Changing a minibinder against a response regulator

The binder covers a mostly helical patch on a response regulator from the FCB group of bacteria, where two helices and a loop present acidic and hydrophobic side chains. Every statement about binding comes from a computed assessment of the interface, and the structures are likewise predicted, not measured.

The target sequence, possibly a single domain, is: MLFCRGWKKFSRKRCNKNMGNKIMIIDDEQDVLDYLTTVLQANGYEAMKCKTADQGMEMARKNRPDLICLDIMMPKETGISFYAKLKKTAEFKNVPVVIISGAIQRGEFDFRSYVDDDTIEEPEYYVEKPIVVDEFLNLVASLLSGQKTARDR

The starting binder, 69 residues long, is: SEEERRERVKRILRRALEAVIAKFGEGEGEPVEEFFEEVDRLEVPVDEMERRGQRLFLRIIREYREANQ

The predicted pose of the binder on its target:
Amino acid sequence: MLFCRGWKKFSRKRCNKNMGNKIMIIDDEQDVLDYLTTVLQANGYEAMKCKTADQGMEMARKNRPDLICLDIMMPKETGISFYAKLKKTAEFKNVPVVIISGAIQRGEFDFRSYVDDDTIEEPEYYVEKPIVVDEFLNLVASLLSGQKTARDR
Amino acid sequence: SEEERRERVKRILRRALEAVIAKFGEGEGEPVEEFFEEVDRLEVPVDEMERRGQRLFLRIIREYREANQ
Repeated sequence: MLFCRGWKKFSRKRCNKNMGNKIMIIDDEQDVLDYLTTVLQANGYEAMKCKTADQGMEMARKNRPDLICLDIMMPKETGISFYAKLKKTAEFKNVPVVIISGAIQRGEFDFRSYVDDDTIEEPEYYVEKPIVVDEFLNLVASLLSGQKTARDR
Repeated sequence: SEEERRERVKRILRRALEAVIAKFGEGEGEPVEEFFEEVDRLEVPVDEMERRGQRLFLRIIREYREANQ
């Protein structure tokens, strides 16, 4: 039953739903969505999976994510356009975005050629495919806690 | 430590593999136990263990999808 003497103070951490617990994954490969969302759930996060940028925007408005992982290997102009749209939307401009990069060669990816609005900064956070799950989860945890100057660690 | 990281990755992979077998697989959890027994016996490095675990995970999903077309 619901009880837990002595742990009431310790379990209050899981009652803080405003902490960064909701992660959105946007990728057109269903297998990648299934794998990454399962990994996130196993680490205590809520996971939302979206196959398209439009679905991602719809889902984000219904249930605001605390972090978005965006695969640039979808039709690449769609992924970049979605990143730009997020950063111009007041609700989402401060949501951290991690770019999942599979085959985008360094030096060949020119963010500015797709987004000429220089008020939108280039993406700062990348995860290279194949995804190393421990490093991915470390980055996610860092981004969610690094949004605050005061750390609980 | 590398041993702590290895155990964390093993727990993550185990949960994912068990979930995918329960939902999409036709067998029991024996493939999961055999996988971890093998990677431990061969002392597979953690990064390679994860790649092998991901491949097993995706194979189970792909076989399910092909069987249900």

The binder meets the target with helices 1 and 3. Each mutant is built on, and compared with, the best design so far, called the incumbent.

Mutant 1. What does p.Ala16His do in helix 1, where the binder's alanine only grazes target Thr38? Result: Predicted affinity decreases. No reliable pose emerges, so crowding by the larger ring is only a guess.

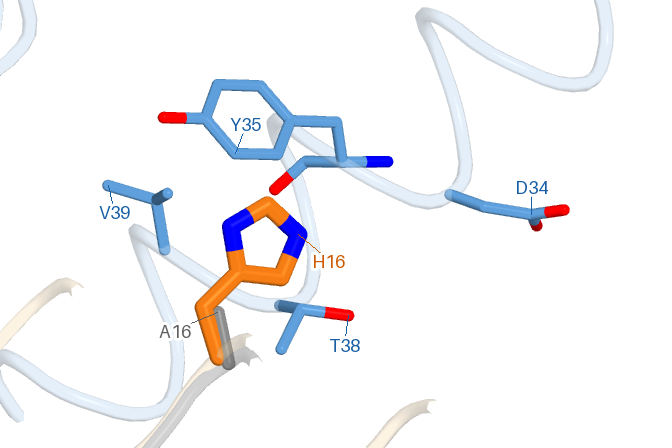
The p.Ala16His change is overlaid on the earlier pose near target Tyr35, Thr38 and Val39, with the old side chain gray, the new orange and target residues blue. Here and below, any dashes link polar atoms that lie close in one sampled model; only those that persist from model to model count as bonds in the text.

Mutant 2. Binder Arg5, Arg8 and Val9 all touch target Asp134, the arginines through salt bridges. What follows from p.Arg5Ser/p.Arg8His/p.Val9Ile? Result: The mutant comes out behind in the prediction, with its placement uncertain. Losing positive charge beside an aspartate may matter, but no single change can be blamed.

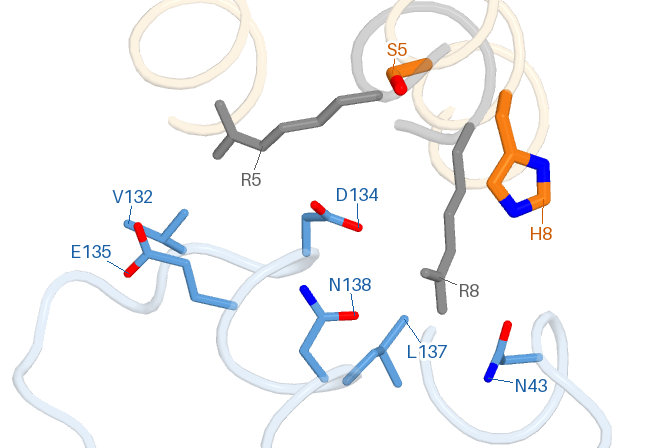
The p.Arg5Ser/p.Arg8His changes are overlaid on the earlier pose near target Asp134, Glu135 and Asn138.

Mutant 3. What about p.Arg8Leu alone, replacing one salt-bridge partner of target Asp134? Result: Predicted binding is reduced. The pose is unreliable, but leucine offers neither charge nor side-chain hydrogen bonds, which probably suits this polar spot poorly.

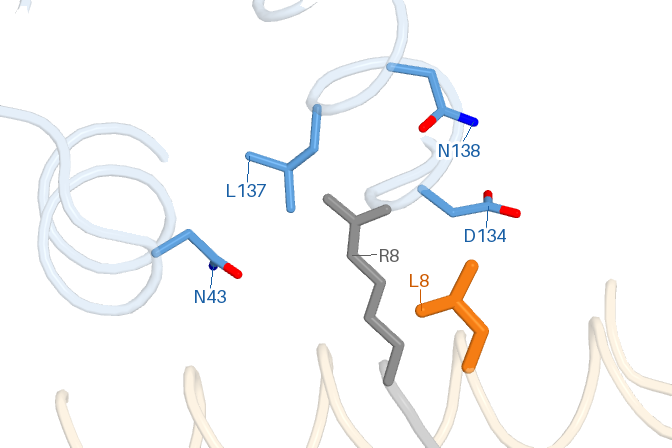
Position 8 is shown for p.Arg8Leu with target Asn43, Asp134, Leu137 and Asn138.

Mutant 4. In helix 3, binder Glu50 lies against target Val132 and Val133 and hydrogen-bonds to the Val133 backbone. How does p.Glu50Asn fare? Result: Predicted affinity increases greatly, and this becomes the incumbent. Asn50 bonds to the backbones of both Ile131 and Val133, while binder Leu13 and Arg51 gain contact with target Val133 and Pro130, respectively. A short, neutral amide can both donate and accept hydrogen bonds, which likely suits this exposed backbone.

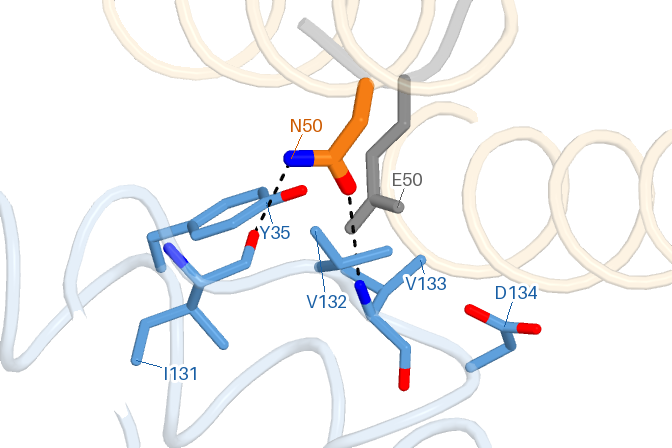
The p.Glu50Asn change is shown with target Ile131, Val132 and Val133.

Mutant 5. Binder Leu13 touches target Val133, Gln54 rests on Tyr35, and Arg62 pairs with Asp31. What comes of p.Leu13Phe/p.Gln54Leu/p.Arg62Lys? Result: The mutant is far inferior by the score. With three changes and no trustworthy pose, the cause cannot be assigned.

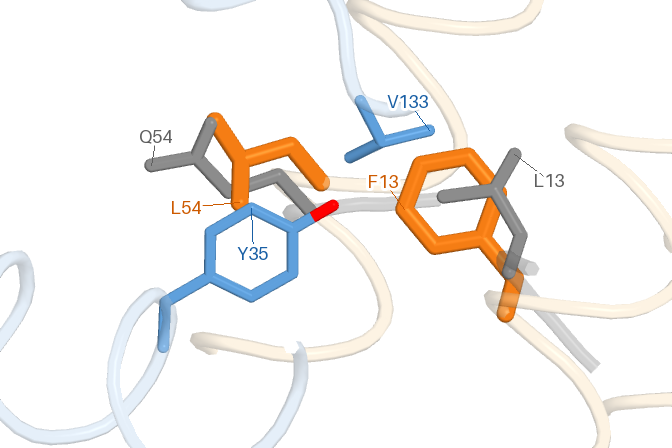
The p.Leu13Phe/p.Gln54Leu changes are overlaid on the earlier pose near target Tyr35 and Val133.

Mutant 6. And p.Gln54Leu by itself, where the glutamine rests on target Tyr35? Result: Predicted binding is sharply reduced, again without a dependable pose. This change could account for the previous result, though that does not clear the other two. The polar amide may be needed so near the target loop.

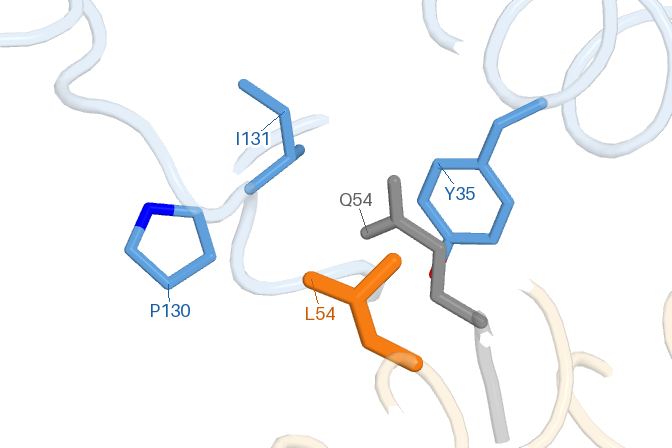
The p.Gln54Leu change is shown with target Tyr35, Pro130 and Ile131.

Mutant 7. Binder Val9 sits against target Asp134. What happens with p.Val9Met? Result: Predicted binding is improved, and the change is kept. Met9 touches Val133 as well as Asp134, suggesting that its longer, flexible chain reaches more hydrophobic surface. Binder Arg8 gains a hydrogen bond to the Asp134 backbone and Asn50 settles against Val132, while Leu13 loosens from Val133.

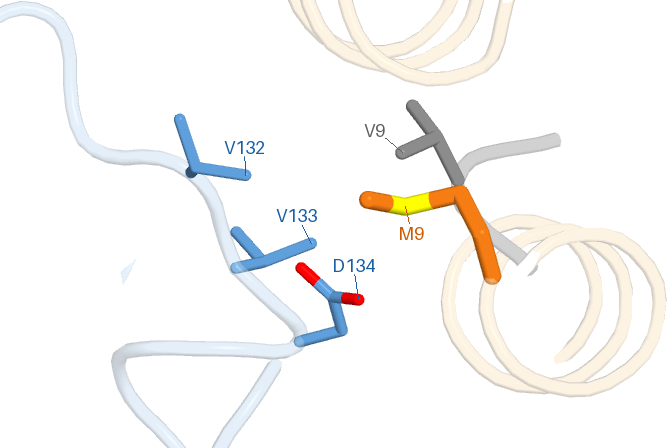
The p.Val9Met change is shown with target Val132, Val133 and Asp134.

Mutant 8. Binder Leu13 now only brushes target Tyr35 and Val133. What is the effect of p.Leu13Val? Result: Predicted affinity decreases steeply, and the pose is uncertain. Such light contacts do not explain this; leucine may support the binder's own fold, and valine is less favorable in helices.

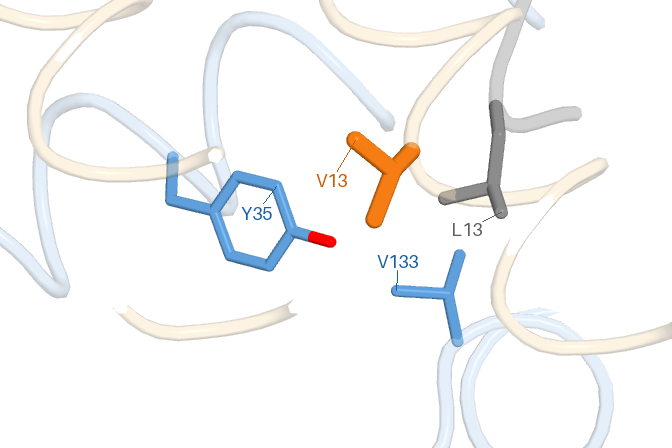
The p.Leu13Val change is shown with target Tyr35 and Val133.

Mutant 9. Binder Val20, in helix 1, has no consistent target contact. Where does p.Val20Ala lead? Result: Predicted binding is essentially unchanged, so the incumbent stays. Ala20 grazes target Thr38 and binder Ala16 meets Val39, apparently too little to matter.

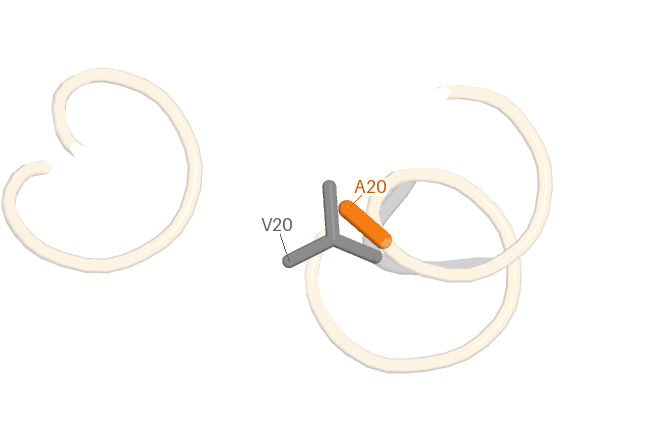
The p.Val20Ala change is shown with no target residue close enough to draw.

Mutant 10. Binder Asn50 bonds to the target backbone at Ile131 and Val133 and touches Val132. How does p.Asn50His compare? Result: It comes out far behind in the prediction. His50 hydrogen-bonds to Tyr35 and packs against Tyr35, Val132 and Val133, but both backbone bonds vanish. Those bonds seem worth more than the added packing.

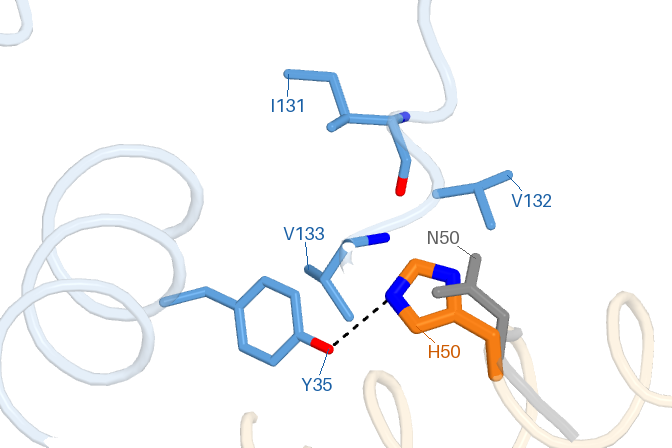
The p.Asn50His change is shown with target Tyr35, Ile131, Val132 and Val133.

Mutant 11. In helix 3, binder Val46 makes no lasting target contact, Leu58 touches Asp31, and Ile61 touches Asp34. What does p.Val46Ala/p.Leu58Tyr/p.Ile61Ala bring? Result: The mutant is superior by the score, and all three changes carry forward. Tyr58 spans target Asp31 and Tyr35, Ala61 only skims Asp34, and Ala46 stays off the target. Binder Gln54 gains a hydrogen bond to the Ile131 backbone, Arg62 packs against Asp31 and Arg65 against Gln30, while Arg5 loses a salt bridge to Glu135. The broader aromatic contact may help, but its contribution is not isolated.

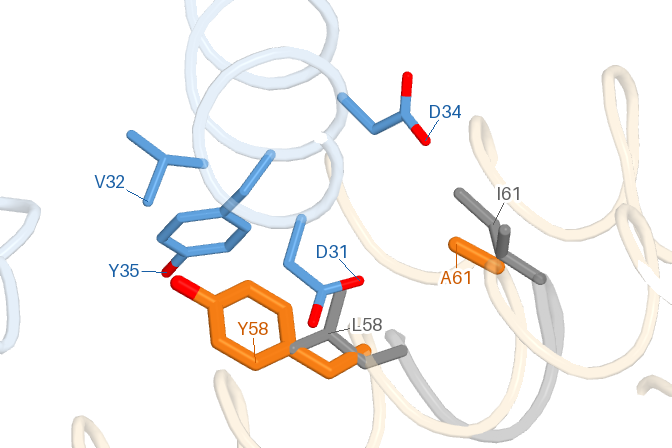
The p.Leu58Tyr/p.Ile61Ala changes are shown with target Asp31, Asp34 and Tyr35.

Mutant 12. Binder Arg65 touches target Gln30 and forms salt bridges with Asp31 and Asp34. What does p.Arg65Met do? Result: Predicted affinity decreases greatly. No credible pose is found, but an uncharged methionine presumably cannot satisfy the two aspartates.

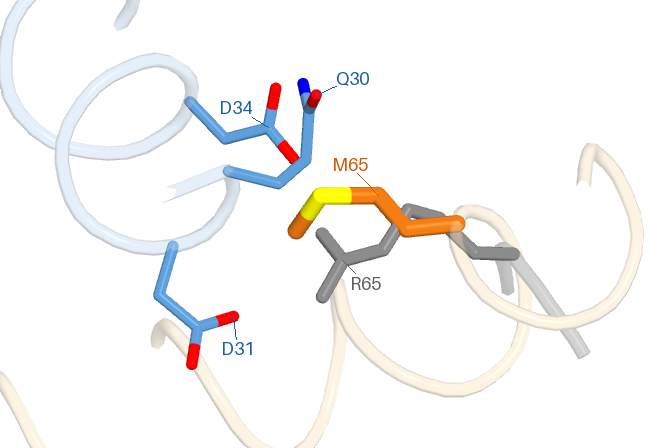
The p.Arg65Met change is overlaid on the earlier pose near target Gln30, Asp31 and Asp34.

Mutant 13. Binder Arg5 pairs with target Asp134, Ala16 lightly touches Thr38 and Val39, and Asn50 bonds to the Ile131 and Val133 backbones. What about p.Arg5Tyr/p.Ala16Gln/p.Asn50Phe? Result: Predicted binding is much reduced, and the pose is in doubt. Phenylalanine cannot make asparagine's side-chain bonds, but any of the three changes could contribute.

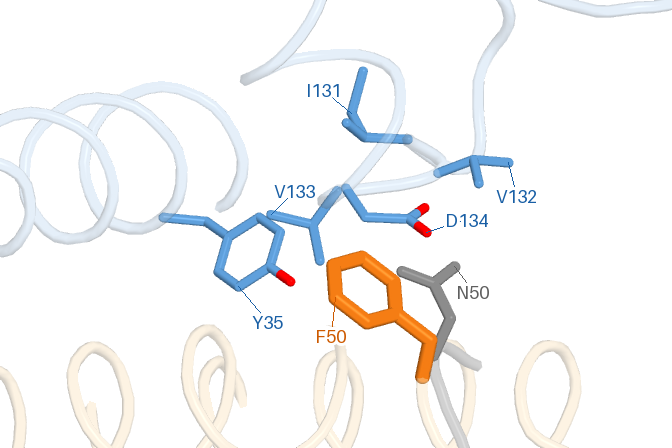
The p.Asn50Phe change is overlaid on the earlier pose near target Tyr35, Ile131 and Val133.

Mutant 14. Binder Ile12 nestles against target Val133, Asp134 and Leu137. What follows from p.Ile12Ala? Result: The mutant falls far behind in the prediction. Ala12 keeps the first two contacts but misses Leu137. Binder Arg5 also loses its salt bridge to Asp134, Arg8 its hydrogen bond to Asn138, and Met9 its contact with Val133. Isoleucine's bulk probably seats this whole stretch of helix 1.

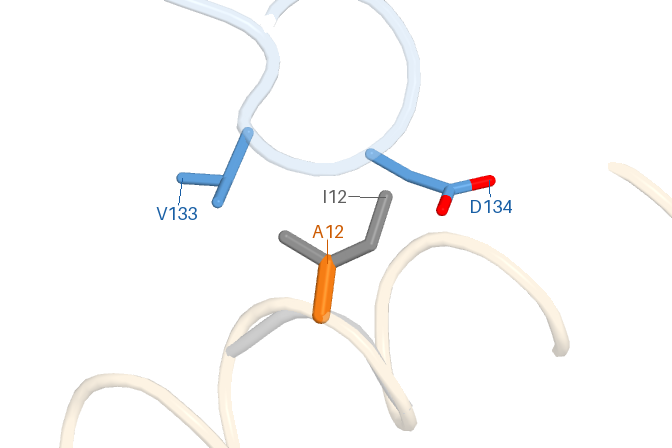
The p.Ile12Ala change is shown with target Val133 and Asp134, the old binder overlaid on the new pose.

Mutant 15. Binder Arg8 hydrogen-bonds to target Asn138, Ile12 contacts Val133, Asp134 and Leu137, and Tyr58 covers Asp31 and Tyr35. How does p.Arg8Gln/p.Ile12Leu/p.Tyr58Glu fare? Result: It is greatly inferior by the score and has no convincing pose. Repulsion between Glu58 and target Asp31 is plausible, though the changes cannot be separated.

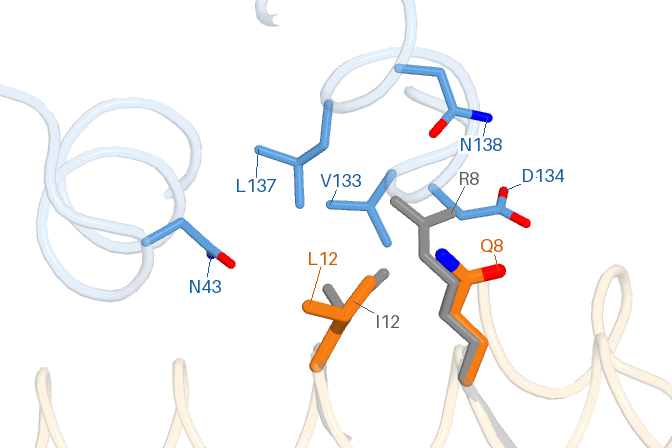
The p.Arg8Gln/p.Ile12Leu changes are overlaid on the earlier pose near target Val133, Leu137 and Asn138.

Mutant 16. Binder Arg5 forms a salt bridge with target Asp134. What is the effect of p.Arg5Val alone? Result: Predicted affinity decreases. Val5 scarcely reaches Asp134, and the missing charge pair is the likely cost.

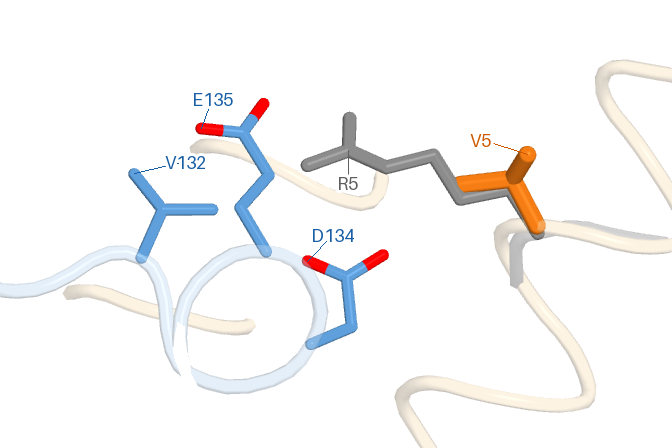
The p.Arg5Val change is shown with target Val132, Asp134 and Glu135.

The best design overall is mutant 11, carrying p.Val9Met/p.Val46Ala/p.Glu50Asn/p.Leu58Tyr/p.Ile61Ala. Its interface is confidently modelled, and its predicted binding is far better than the starting design's.

Its sequence is: SEEERRERMKRILRRALEAVIAKFGEGEGEPVEEFFEEVDRLEVPADEMNRRGQRLFYRIAREYREANQ

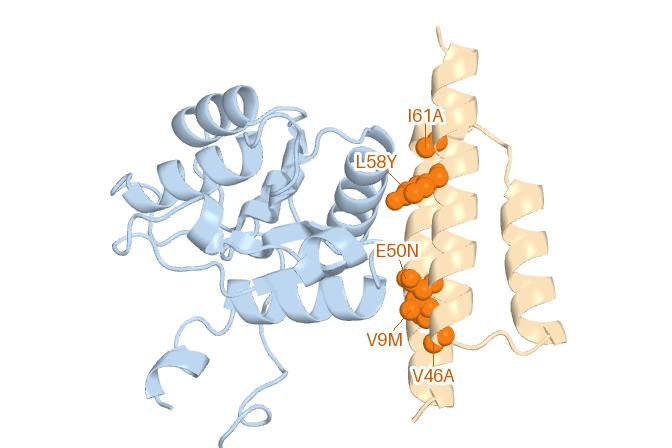
The final complex shows the target in pale blue, the binder in pale orange and side chains that differ from the start as orange spheres.

What does this target want from a binder? The predictions favor small or slender amides beside its loop: binder Asn50 for the Ile131 and Val133 backbones, and Gln54 for Tyr35 and the Ile131 backbone. They favor substantial hydrophobic side chains, Met9 and Ile12, over target Val133, with Ile12 also reaching Leu137, and they favor keeping binder Leu13. At the polar edges they favor arginines: Arg5 for target Asp134, Arg8 for Asn138, and Arg65 for Asp31 and Asp34. Binder Phe57 and Tyr58 cover target Tyr35 and Arg62 pairs with Asp31, though none of these is tested alone.

The predictions argue against hydrophobic replacements at binder positions 5, 8, 54 and 65, against shrinking positions 12 or 13, against histidine at 16, and against trading the backbone bonds of Asn50 for a bulkier ring.